Interviewer: The target is a possible hydrolase from Gammaproteobacteria.

Target sequence: MIQLQKATDGKYRQQISIRTHHIYADVSQALGGEDSAPSPHDLFDTSLMSCTAITLTMFAQRRGMPLESINVQLTRDDSQEKQGDYGLSMALDFVGPLTDEQRQQLFAIVEKCPIHKLMSHGRIQIRTQLKG

Starting binder: GKTREEKIEEKAEDVADEMTVVQQAFNAVTGREADFNEAVDEVVKAARKKFPNVEFDADELKELAKDLPNDDWEKLADLAVEYIAKKLMQ

Designer: The structures and binding effects here are computed predictions that only experiments could confirm.

Interviewer: What does the binder mutation E74N do?

Designer: Predicted binding is stronger. In the binder's fourth helix, E74 forms a salt bridge with target R62. Asparagine instead hydrogen bonds to that arginine through both its backbone and its side chain, which may suit the local geometry better. N74 is kept.

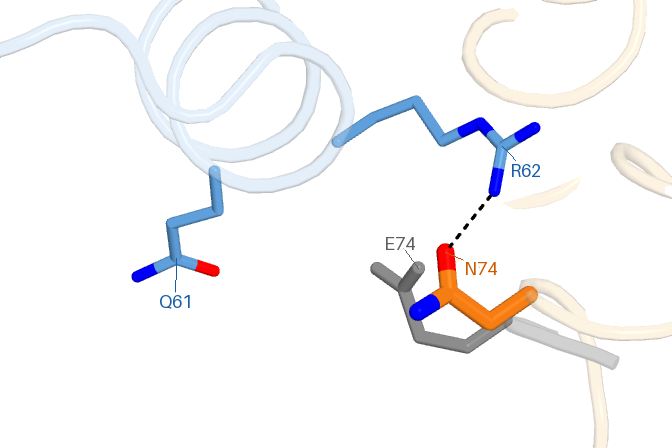
E74N beside target Q61 and R62, with the old side chain gray, the new one orange and target residues blue. The close-ups each come from a single predicted structure, whose polar contacts are dashed; some don't hold up in repeat predictions, and the text doesn't count them.

Interviewer: What about E18V with N74S?

Designer: Predicted binding is much weaker, with no reliable placement of the binder. Valine cannot keep the salt bridge from E18, in the first helix, to target K112, and serine may be too short to bond with target R62 as N74 does. Either could be responsible, and both are dropped.

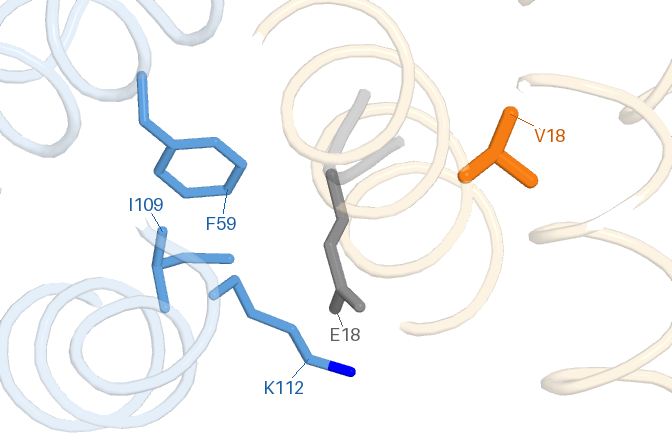
E18V laid onto the earlier design's pose, near target F59, I109 and K112.

Interviewer: How do V22M and V29Q fare in the first helix?

Designer: The modelled interaction gets stronger. Binder V22 rests against target K112, and the longer methionine also reaches T55 and I109. Position 29 leaves target I115 to touch C51 and hydrogen bond with T55. Binder E18 and F26 lose their packing against target I109 and P114, respectively. Both mutations carry forward, though their effects cannot be separated.

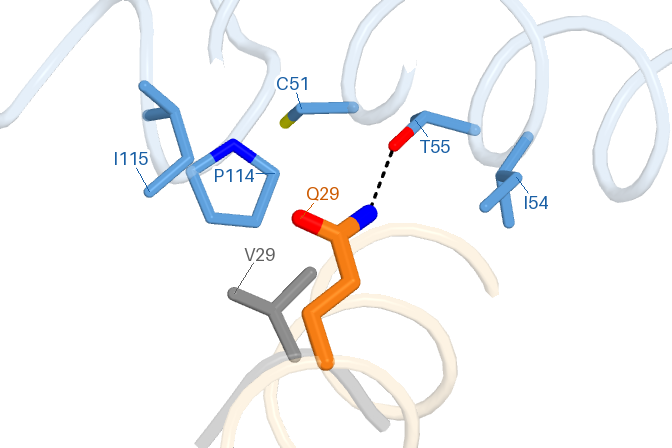
V29Q among target C51, I54, T55, P114 and I115.

Interviewer: And V21M, on the same helix?

Designer: Predicted binding is sharply reduced, and no convincing complex emerges. Binder V21 nestles against target M58, F59 and R62, a spot that probably fits a compact hydrophobic group but not a longer one. Valine stays.

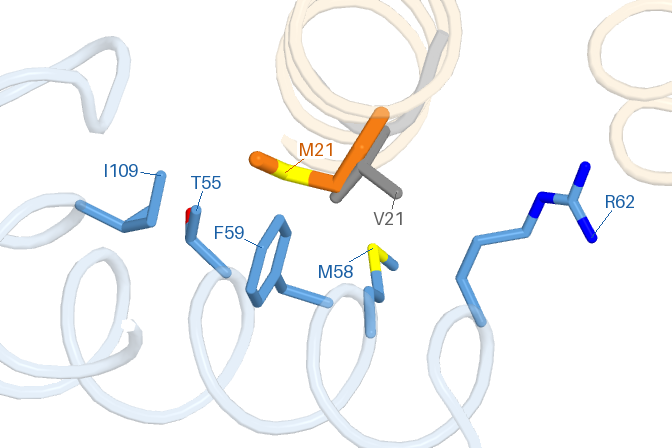
V21M with target T55, M58, F59, R62 and I109.

Interviewer: What happens with Q29D?

Designer: Predicted binding is improved. Aspartate gives up glutamine's contacts with target C51 and T55 and lies against I115, as the original valine does. These contacts do not readily explain the gain, but D29 joins the best design so far.

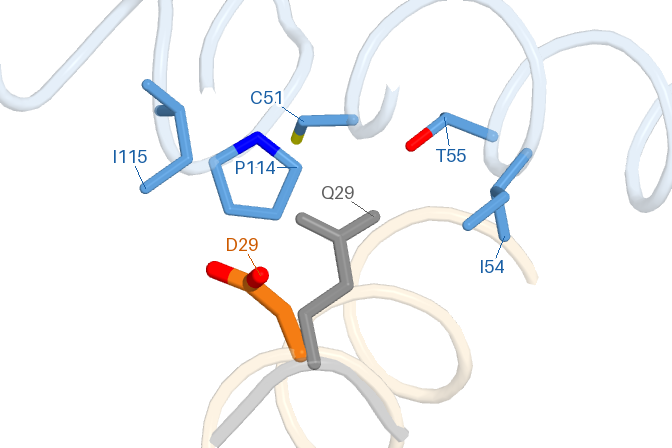
Q29D among target C51, I54, T55, P114 and I115.

Interviewer: What does V81Q do in the fourth helix?

Designer: Predicted binding is essentially unchanged. Either side chain only grazes target R62, so the position seems peripheral. V81 is retained.

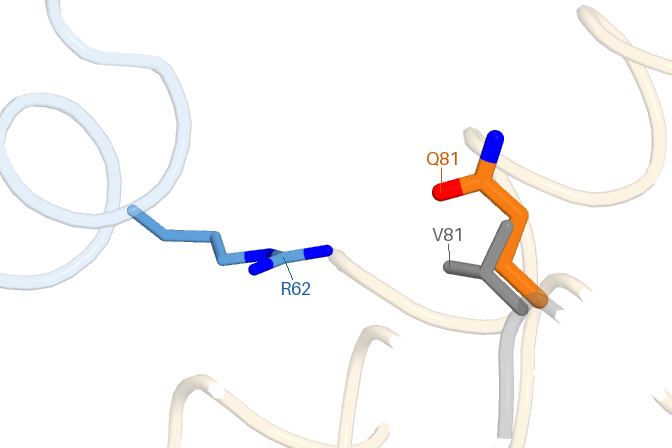
V81Q beside target R62.

Interviewer: And if V81Q comes with D14Y?

Designer: The modelled interaction gets far weaker. In the first helix, binder D14 forms a salt bridge with target R63, whereas tyrosine lies against target F59 and Q105. Q81 still only skims the target and is neutral alone, so D14Y is the likely cause, perhaps because a bulky ring displaces a small polar partner for the arginine. Binder E13 picks up a salt bridge to R63, apparently without compensating. Neither mutation is kept.

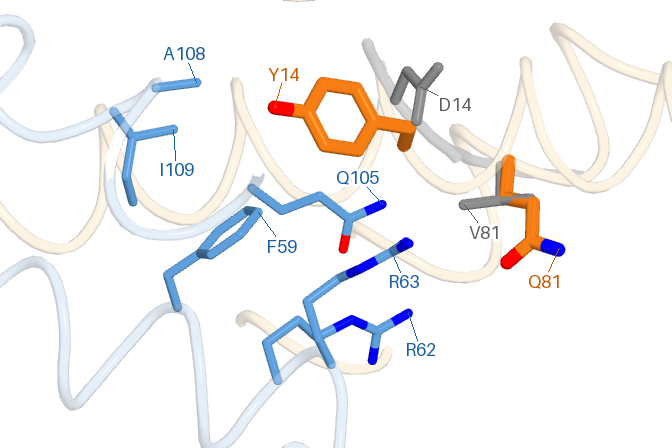
D14Y and V81Q with target residues including F59, R62, R63 and Q105.

Interviewer: How about D14Q with D17W?

Designer: Predicted binding is greatly reduced, leaving the bound arrangement uncertain. Binder D17, a helical turn from D14, nestles against target R62 and R63 and forms salt bridges with both. This step removes both negative charges and adds a large ring, plausibly a poor match for the arginines. It is set aside.

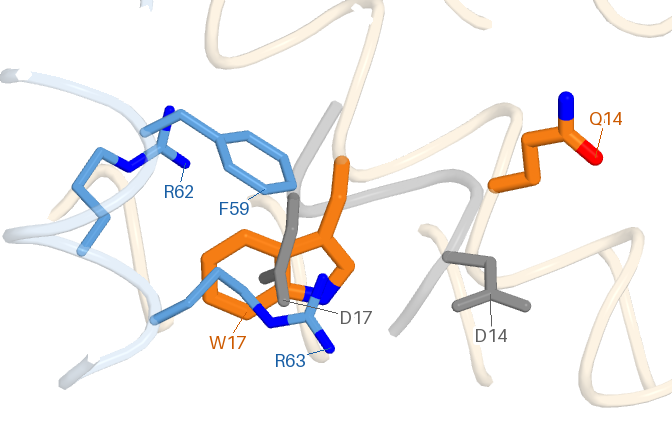
D17W and D14Q near target F59, R62 and R63.

Interviewer: What comes of A25Q with A77E?

Designer: Much weaker predicted binding, without a dependable model of the complex. Binder A25, in the first helix, sits against target T55 and P114, while binder A77, in the fourth, meets target R62. One or both sites may lack room for more than a methyl group. The alanines stay.

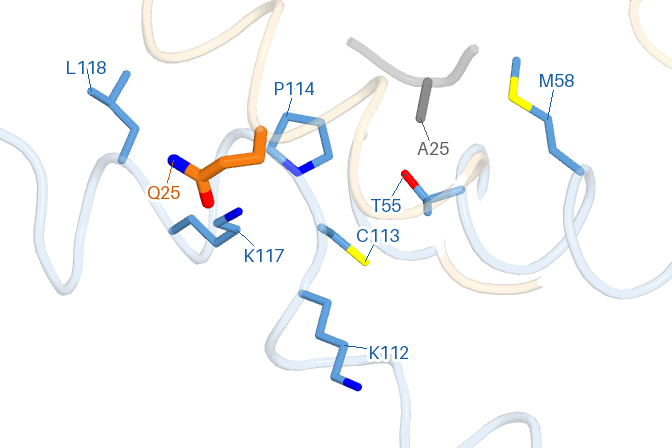
A25Q laid onto the earlier design's pose, with target residues including T55, M58 and P114.

Interviewer: And V21M paired with F26L?

Designer: Predicted binding is far weaker, and the binder cannot be placed with confidence. Its F26, also in the first helix, only brushes target P114 beforehand. V21M alone gives a similar loss, so this says little about leucine except that it offers no rescue. Both are discarded.

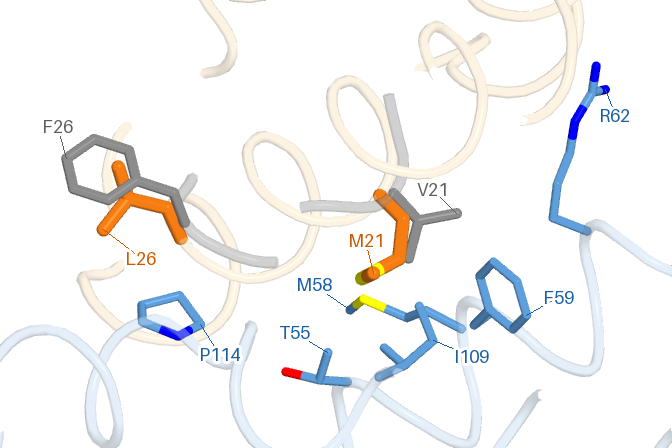
V21M and F26L with target residues including M58, F59, R62 and P114.

Interviewer: What do D14N and D29S do together?

Designer: Predicted binding is stronger. Binder N14 replaces the salt bridge to target R63 with a hydrogen bond, so a charge seems unnecessary there. The small S29 rests on target P114 instead of I115. Either could supply the gain, and both enter the best design so far.

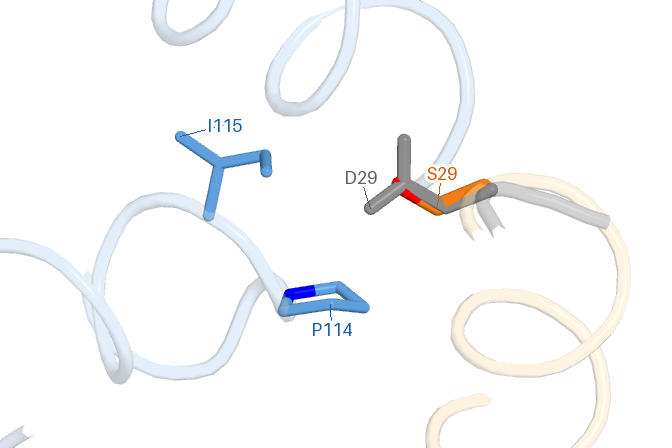
D29S beside target P114 and I115.

Interviewer: How does D17H with M22S compare?

Designer: The modelled interaction gets much weaker. Histidine touches target F59, R62 and R63 but loses aspartate's salt bridges. Serine trades methionine's packing on target T55 and K112 for a hydrogen bond to the K112 backbone. Binder N14, E18 and N74 also lose polar contacts. The missing charge at 17 is a plausible cause, though not isolated here. Neither is adopted.

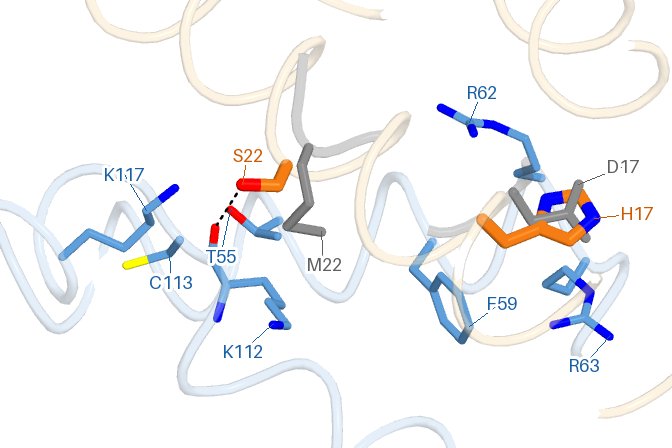
D17H and M22S with target residues including T55, R62, R63 and K112.

Interviewer: What about D17Y with A77W?

Designer: Predicted binding is heavily reduced, with no trustworthy bound structure. Binder D17 and A77 both lie against target R62, so large aromatic rings may crowd it, besides removing aspartate's salt bridges. The pair is dropped.

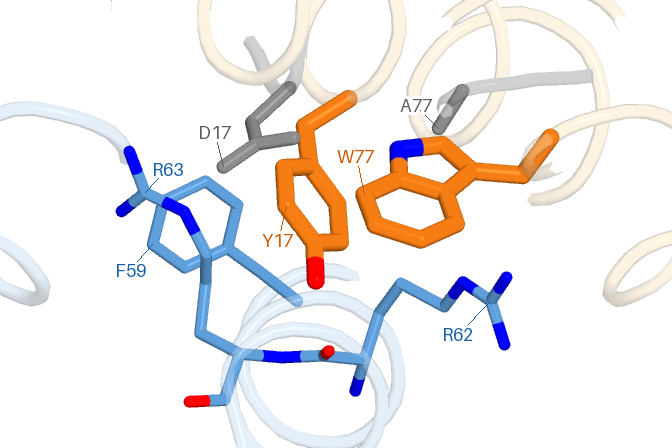
D17Y and A77W near target F59, R62 and R63.

Interviewer: And M22E alone?

Designer: Predicted binding is about the same. Glutamate leaves target T55 and K112 for a salt bridge with target K117, while binder E18 loses its bridge to K112. The gain and losses may cancel. M22 remains.

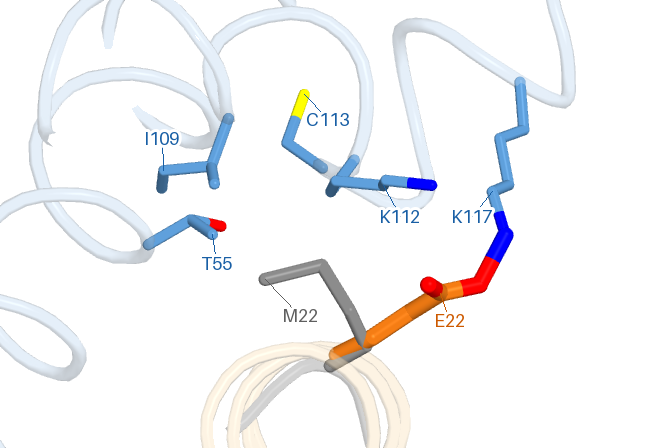
M22E with target residues including T55, K112 and K117.

Interviewer: What follows from A25I with V81Q?

Designer: Predicted binding is much weaker, and the binder's position is unresolved. Since V81Q is neutral in an earlier step, suspicion falls on the branched isoleucine, probably too large for alanine's place against target T55 and P114. Neither carries forward.

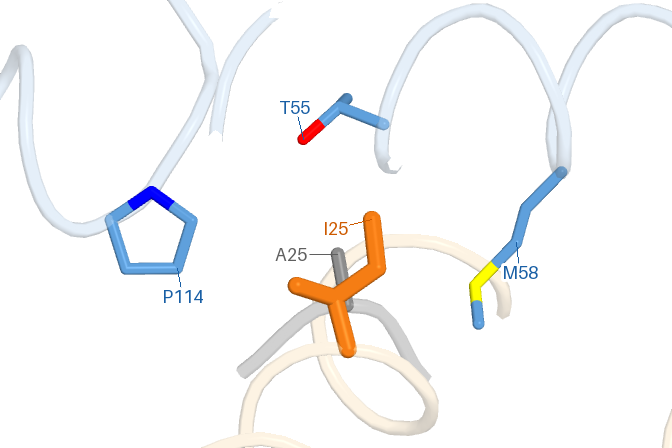
A25I near target T55, M58 and P114.

Interviewer: What does D17A do by itself?

Designer: It greatly reduces predicted binding. Alanine still touches target R62, but the salt bridges from this position to R62 and R63 vanish, and a new one from binder E13 to R62 does not appear to make up for them. With no added bulk to blame, this points to the carboxylate itself. D17 stays.

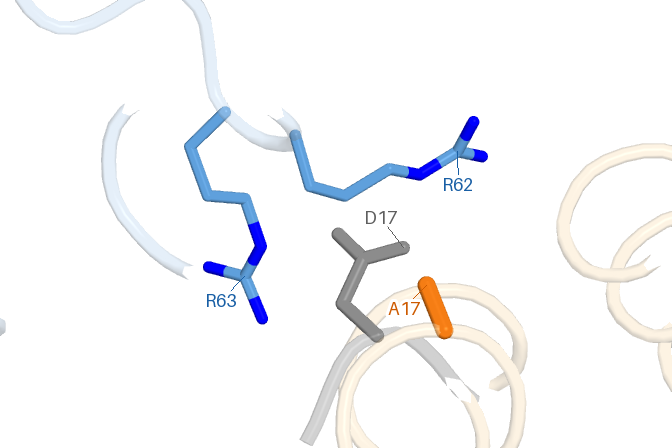
D17A beside target R62 and R63.

Interviewer: And D17L with F26Y?

Designer: The modelled interaction gets far weaker. Leucine resembles aspartate in shape but is uncharged, and merely leans on target R63. Around target R62, binder D78 loses its salt bridge and N74 its backbone hydrogen bond, although binder T20 and Q24 gain hydrogen bonds. Tyrosine, like phenylalanine, hardly reaches target P114, making D17L the likelier cause. Both are left out.

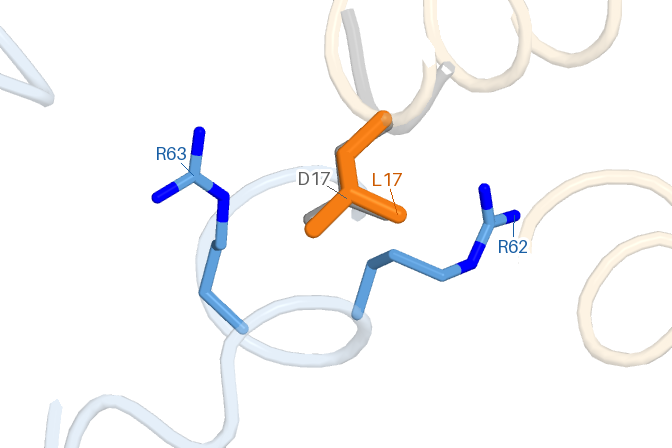
D17L beside target R62 and R63.

Interviewer: How do N74D and A77I fare?

Designer: Predicted binding is sharply reduced, and no credible complex forms. Both binder positions face target R62. Aspartate might disturb asparagine's hydrogen bonding, or isoleucine might crowd the arginine. N74 and A77 are retained.

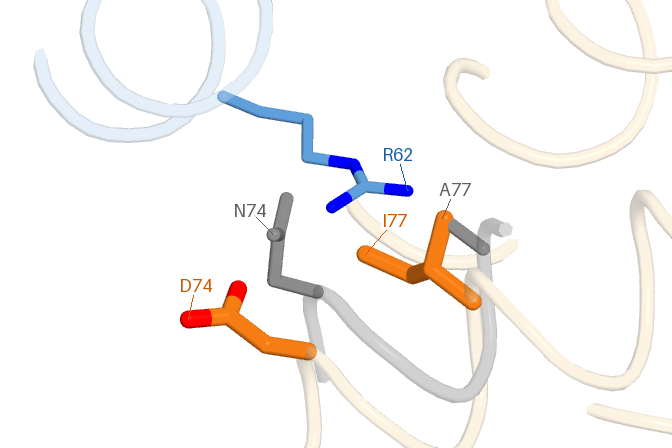
N74D and A77I beside target R62.

Interviewer: Which design is best overall?

Designer: The one carrying D14N, V22M, V29S and E74N, whose predicted binding is far stronger than the starting binder's, with a confidently modelled interface.

Its sequence: GKTREEKIEEKAENVADEMTVMQQAFNASTGREADFNEAVDEVVKAARKKFPNVEFDADELKELAKDLPNDDWNKLADLAVEYIAKKLMQ

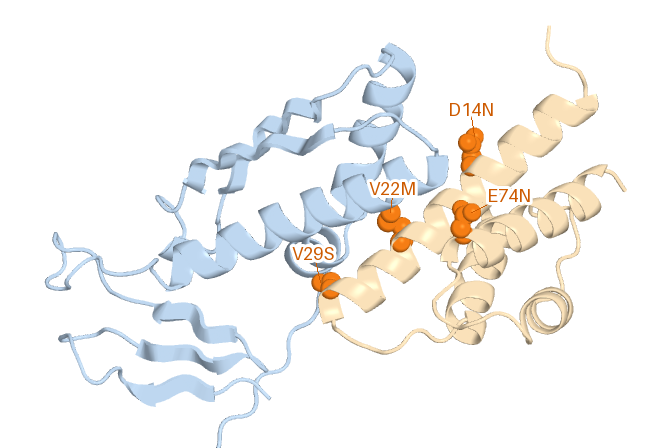
The whole final complex, with the target pale blue, the binder pale orange and side chains that differ from the start as orange spheres.

Interviewer: So what does this target want from a binder?

Designer: The predictions favor acidic and polar partners around target R62 and R63. Binder D17 bridges both, and every variant replacing it fares much worse. Binder D78 adds a salt bridge, while asparagines at 14 and 74 supply hydrogen bonds.

They also favor compact side chains where the surfaces meet closely: binder V21 against target M58 and F59, binder A25 against target T55 and P114, and binder A77 against target R62. There is more latitude at binder position 22, where methionine and glutamate perform similarly, and at 29, where short polar residues do well.

The changes to avoid are removing the charge at 17, lengthening 21 to methionine, and probably adding bulk at 14, 25 or 77, though the evidence for those three comes from paired mutations.